A binder for this site on the YlxR domain-containing protein from Bacillota had to cover a mostly helical surface of mixed chemistry. Leucine and phenylalanine side chains lay among asparagines and charged residues, polar groups that are costly to remove from water unless they receive a new partner.

Target sequence: MKKKKIPLRKCIACGENKPKKELLRVVRKSDSDIEVDLTGKVNGRGAYICANLNCLNTVKKTKKLGKVLECEIPSKVYDELFKIISCDKQE

Starting minibinder, 66 residues: SYEAEARRLLSRVQRKLKMVRRKRVRNFIKDILMMMMENDKLSSEEQVIIYSTLTIMLERELRRQQ

All structures and effects on binding were computed from models of the complex, and none was measured. Initially, the binder's first helix lay against target Asn52, Leu53 and Asn54, and its second covered target Phe82. Each variant was made from the working design, the best one up to that point, and compared with it.

## Variant 1: Lys18Met and Gln47Glu

Binder Lys18, in helix 1, rested against target Cys87, while binder Gln47, in helix 3, only grazed target Lys61. With Lys18Met and Gln47Glu together, predicted binding was superior to that of the starting sequence, and this became the working design. Met18 lay against target Ser86, and Glu47 formed a salt bridge with target Lys61. The charge pair plausibly helped, although this comparison could not separate the two mutations.

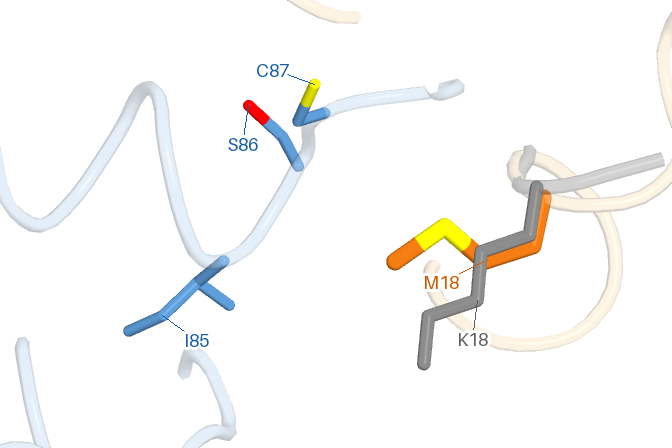
Lys18Met near target Ile85, Ser86 and Cys87, with the old side chain in gray, the new one in orange and target residues in blue. Here and below, any dashes link polar atoms that lie close in one sampled model; only those that persist from model to model count as bonds in the text.

## Variant 2: Arg21His

Arg21, in a binder loop, had no lasting contact with the target. The binder with Arg21His was predicted to underperform the working design and was set aside. His21 found no stable partner on the target either, so the contacts did not explain the loss.

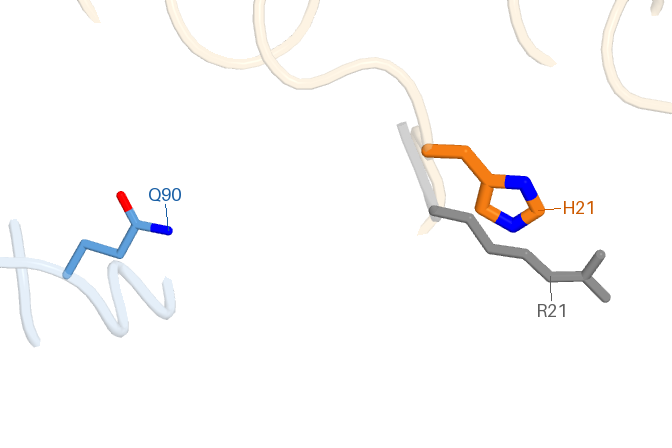
Arg21His, shown with target Gln90.

## Variant 3: Arg7Glu

Binder Arg7, in helix 1, lay against target Asn54 and hydrogen-bonded to it through the binder backbone. The computed outcome of Arg7Glu was a large loss of binding. The variant could not be placed reliably on the target. Glutamate offers the same backbone groups, which suggested that the length or positive charge of the arginine side chain mattered.

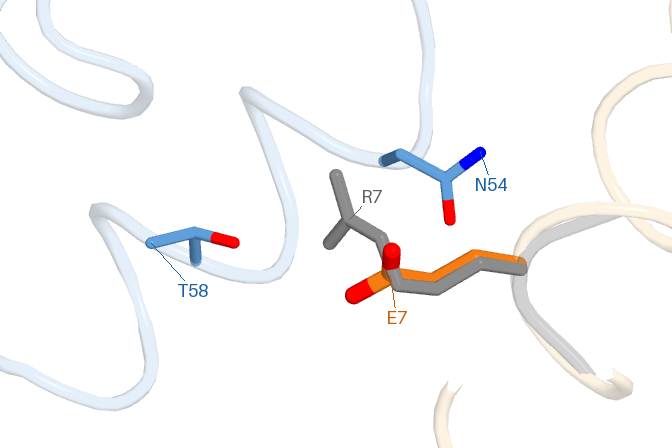
Arg7Glu superimposed on the working design's pose, beside target Asn54 and Thr58.

## Variant 4: Leu10Tyr

About one turn along helix 1, binder Leu10 nestled against target Leu53 and Asn54. Leu10Tyr was likely a major setback for predicted binding. No dependable arrangement of the complex emerged. A rigid phenol ring may have been too large for the space that leucine occupied between the two proteins.

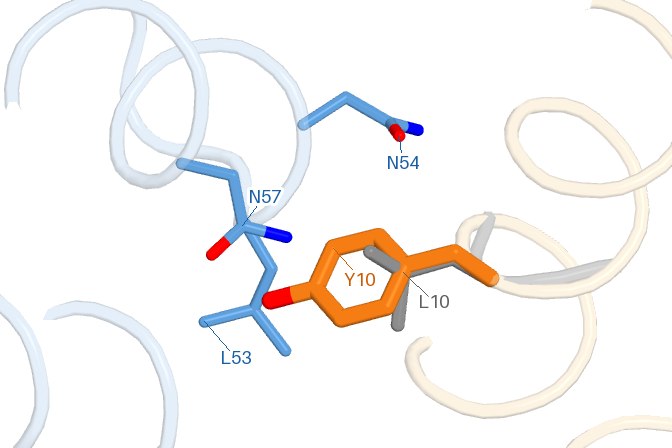
Leu10Tyr overlaid on the working design's pose, with target Leu53, Asn54 and Asn57.

## Variant 5: Leu10Asp

Leu10Asp put a small, charged side chain where the binder's leucine met target Leu53 and Asn54. The modelled effect on binding was a probable severe impairment. The binder's position on the target was again uncertain. A carboxylate here would presumably give up hydrophobic contact with target Leu53 and lose its surrounding water without gaining a countercharge.

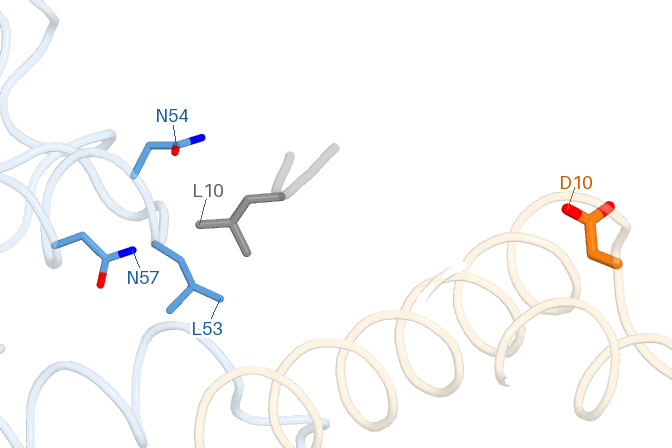
Leu10Asp placed in the working design's pose, near target Leu53, Asn54 and Asn57.

## Variant 6: Gln14Phe

Binder Gln14, in helix 1, touched target Asn52 and Leu53 and hydrogen-bonded to the backbone of the latter. When Gln14Phe was set against the working design, its predicted binding was far inferior. The model gave no trustworthy binding geometry. Phenylalanine's side chain cannot make that hydrogen bond, and its bulk may also have crowded the target backbone.

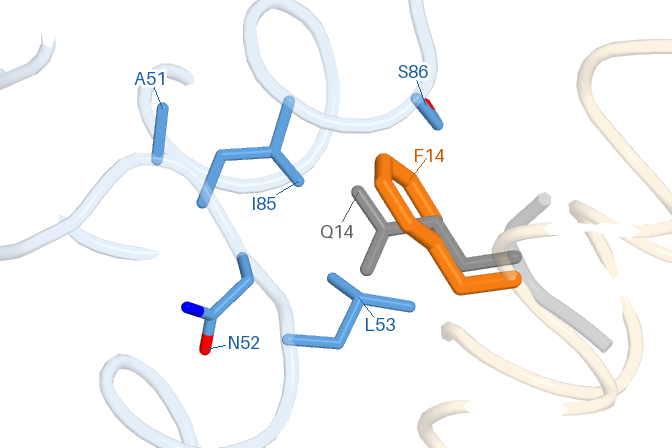
Gln14Phe, shown with target Ala51, Asn52, Leu53, Ile85 and Ser86.

## Variant 7: Lys30Tyr

In helix 2, binder Lys30 lay across target Phe82 and Ser86. The binder with Lys30Tyr fell far short of the working design in computed binding. Tyr30 nevertheless kept both contacts and added a hydrogen bond to the backbone of target Ser86, so the contacts did not account for the result. One possibility was the loss of positive charge near target Asp88, which had paired with the lysine in the starting complex.

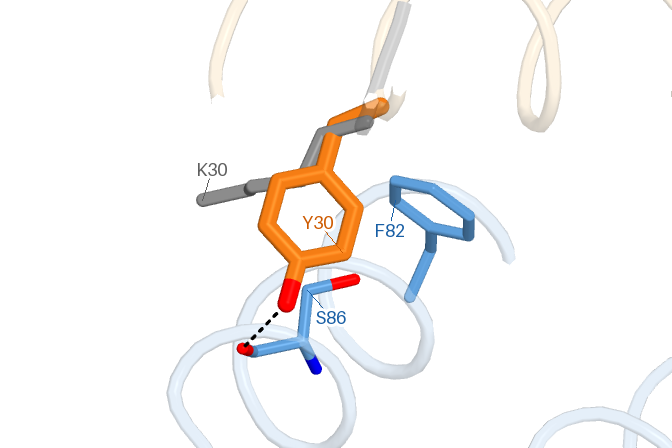
Lys30Tyr beside target Phe82 and Ser86.

## Variant 8: Arg7Leu

Arg7Leu replaced the binder arginine that lay on target Asn54 with a branched, nonpolar residue. The result was a steep drop in predicted binding. The complex was too poorly defined for contacts to be assigned. Because leucine is neutral, the earlier loss with glutamate probably reflected the removal of arginine, and not only the arrival of a negative charge.

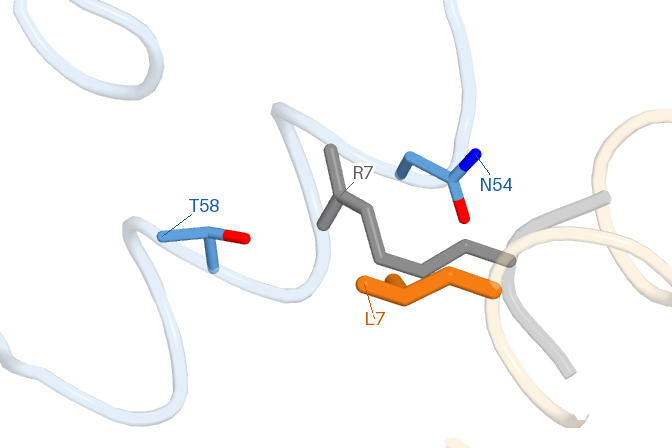
Arg7Leu, shown with target Asn54 and Thr58.

## Variant 9: Leu10Ala

Leu10Ala trimmed the binder side chain facing target Leu53 and Asn54 to a methyl group. This was likely a serious setback in modelled binding. As with tyrosine and aspartate, no reliable placement was found. Alanine introduces neither bulk nor charge, so the simplest inference was that leucine's own hydrophobic packing helped to seat helix 1.

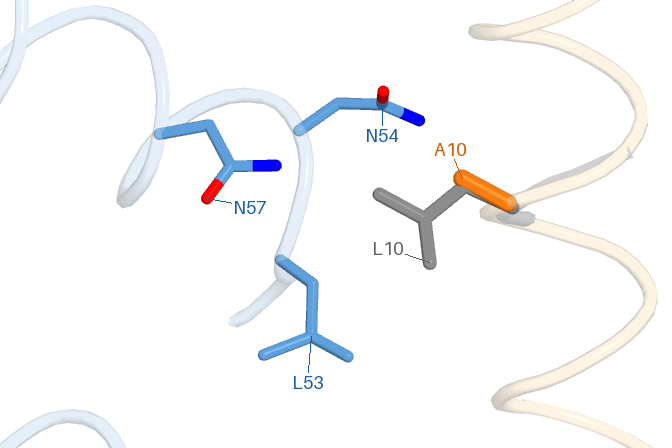
Leu10Ala mapped onto the working design's pose, with target Leu53, Asn54 and Asn57.

## Variant 10: Gln14Glu

Gln14Glu exchanged an amide for a carboxylate at the binder position that touched target Asn52 and bonded to the backbone of target Leu53. The prediction for binding was a probable improvement, and the mutation joined the working design. Glu14 preserved the packing and the hydrogen bond, while binder Met37 lost contact with target Asn57. Glutamate has the reach of glutamine, and its charged oxygens may have accepted a stronger hydrogen bond from the backbone NH.

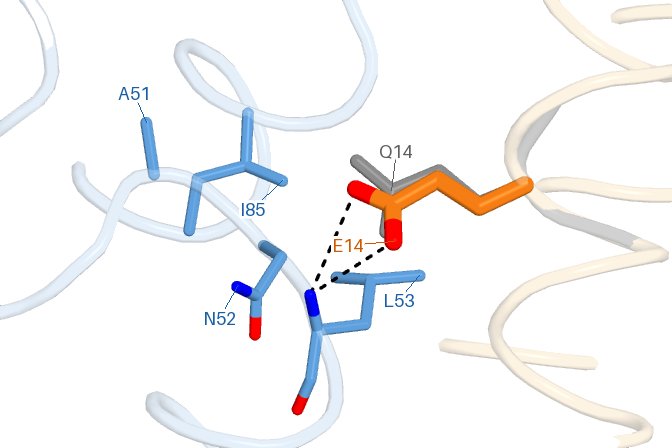
Gln14Glu among target Ala51, Asn52, Leu53 and Ile85.

## Variant 11: Glu47Gln

Binder Glu47 formed a salt bridge with target Lys61, and Glu47Gln restored the starting residue while leaving Met18 in place. Compared with the working design, this variant showed inferior predicted binding, so Glu47 was retained. Gln47 made no persistent contact with the target. As the two side chains are nearly the same size, the charge pair was the likely source of the difference.

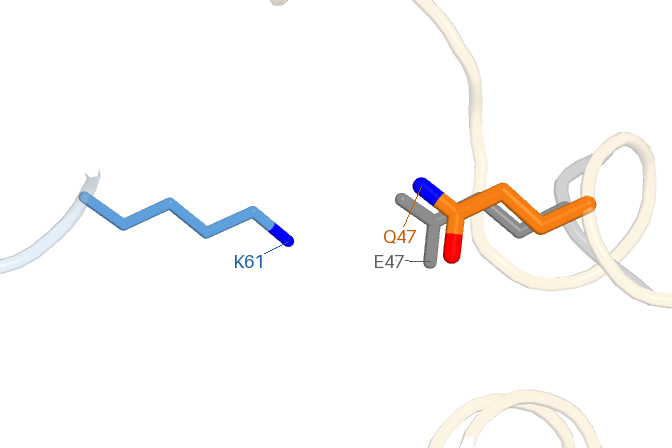
Glu47Gln, shown with target Lys61.

## Variant 12: Met34Lys

Binder Met34, in helix 2, rested on target Asp79 and Phe82. The binder with Met34Lys was predicted to outbind the working design and replaced it. Lys34 kept both contacts and added a salt bridge to target Asp79. Lysine appeared to suit this boundary between nonpolar and acidic surface, with its methylene chain covering the ring and its amine meeting the carboxylate. It may also have offset repulsion between binder Glu38 and target Asp79.

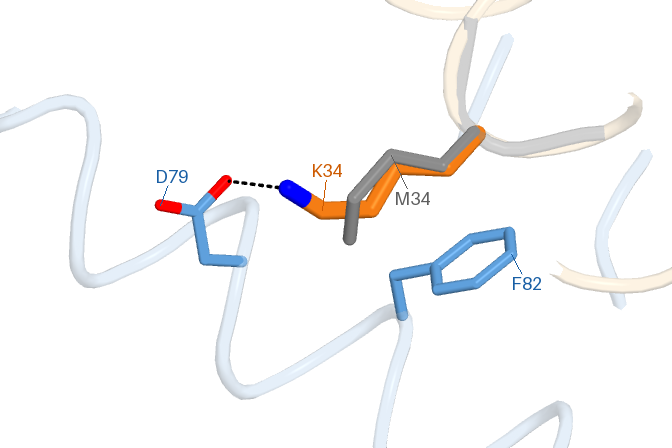
Met34Lys beside target Asp79 and Phe82.

## Variant 13: Lys30Ile and Glu47Gln

Binder Lys30 now touched target Ser86, and binder Glu47 still paired with target Lys61. The computed outcome of combining Lys30Ile with Glu47Gln was a large loss of binding. Ile30 contacted target Phe82 and Ser86, but the salt bridge at position 47 disappeared, as did a contact between binder Met37 and target Lys60. Glu47Gln alone had cost less in the preceding working design, which suggested, without isolating it, a further penalty from Lys30Ile.

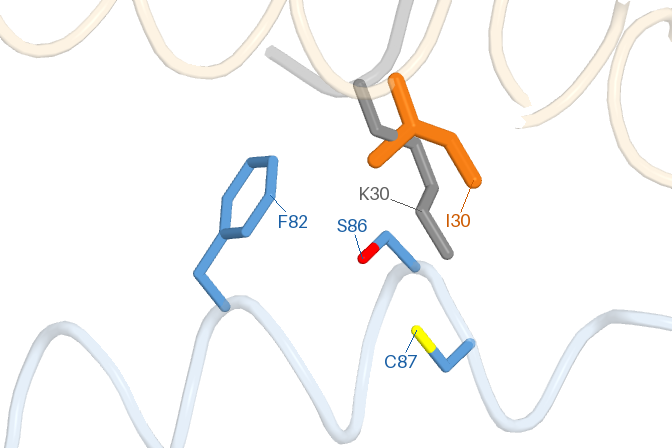
Lys30Ile near target Phe82, Ser86 and Cys87.

## Variant 14: Glu14Val

Binder Glu14 lay against target Asn52 and Leu53 and hydrogen-bonded to the leucine's backbone. Glu14Val was likely a substantial setback for predicted binding. Val14 only brushed target Leu53, and a new hydrogen bond from binder Lys30 to the backbone of target Ser86 evidently did not compensate. Short and nonpolar, valine seemed to lack both the reach and the acceptor that this position used.

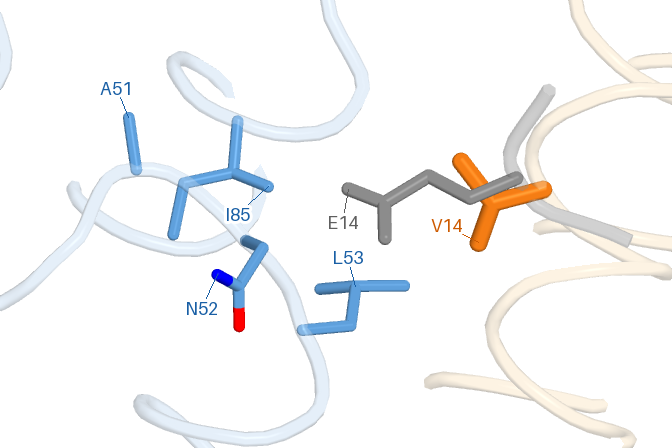
Glu14Val, shown with target Ala51, Asn52, Leu53 and Ile85.

## Variant 15: Glu14Asp

Glu14Asp kept the binder's carboxylate facing target Asn52 and Leu53 but shortened its stalk by one methylene. The modelled effect on binding was a probable impairment, milder than that of valine. Asp14 retained the packing and backbone hydrogen bond with target Leu53 but no longer touched target Asn52. Elsewhere, binder Met18 gained contact with target Cys87, and binder Lys30 formed a salt bridge with target Asp88. The net loss implied that length mattered as well as charge.

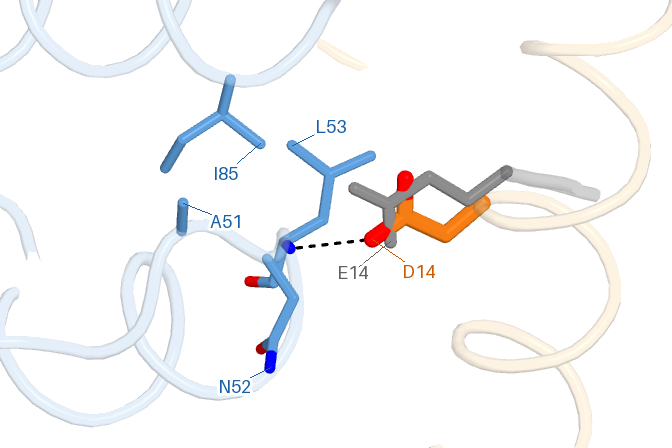
Glu14Asp among target Ala51, Asn52, Leu53 and Ile85.

## Variant 16: Arg7Met

Arg7Met placed a flexible, uncharged side chain where the binder's arginine lay against target Asn54. Set against the working design, the variant was far inferior in predicted binding. Met7 kept the packing and the backbone-mediated hydrogen bond to target Asn54, and binder Lys30 gained a hydrogen bond to the backbone of target Ser86. These contacts left the loss unexplained, although all three replacements at position 7 were consistent with a role for arginine's charged guanidinium group.

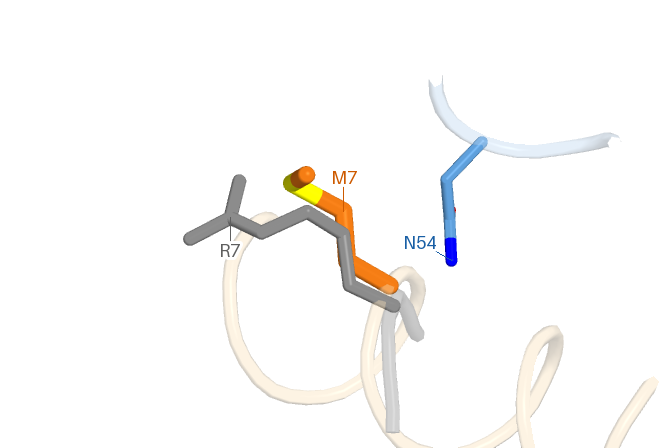
Arg7Met beside target Asn54.

## The final design and the target's preferences

The best design overall was variant 12, which carried Gln14Glu, Lys18Met, Met34Lys and Gln47Glu. Its predicted binding was far better than that of the starting sequence, and its interface was modelled with confidence.

Final sequence: SYEAEARRLLSRVERKLMMVRRKRVRNFIKDILKMMMENDKLSSEEEVIIYSTLTIMLERELRRQQ

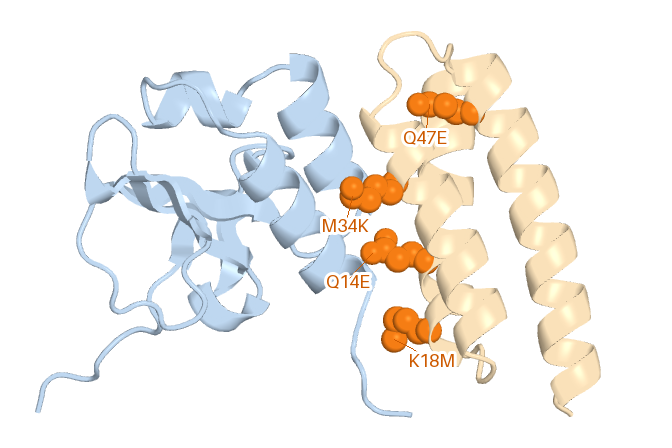
The final complex, with the target in pale blue, the binder in pale orange and side chains that differ from the start as orange spheres.

On binder helix 1, the predictions favored a close fit to target Asn52, Leu53 and Asn54. This meant arginine at position 7, leucine at 10 and a long hydrogen-bond acceptor at 14, where glutamate surpassed both glutamine and aspartate. Binder Ser11 also hydrogen-bonded to target Asn54 but was never varied.

On helix 2, the likewise unvaried binder Leu33 and Met37 gave nonpolar cover to target Phe82. Around that patch, the predictions favored charged residues: binder Lys30 beside target Ser86, binder Lys34 opposite target Asp79 and, from helix 3, binder Glu47 opposite target Lys61. Binder Met18 was never tested alone and had no regular contact in the final complex.

The changes to avoid, by these predictions, were replacing binder Arg7, making position 10 aromatic, tiny or acidic, shortening position 14 or making it nonpolar, and putting histidine at loop position 21. Neutralizing binder Glu47 was also disfavored, as was trading binder Lys30 for a bulky, uncharged residue, even when the replacement appeared to add contacts.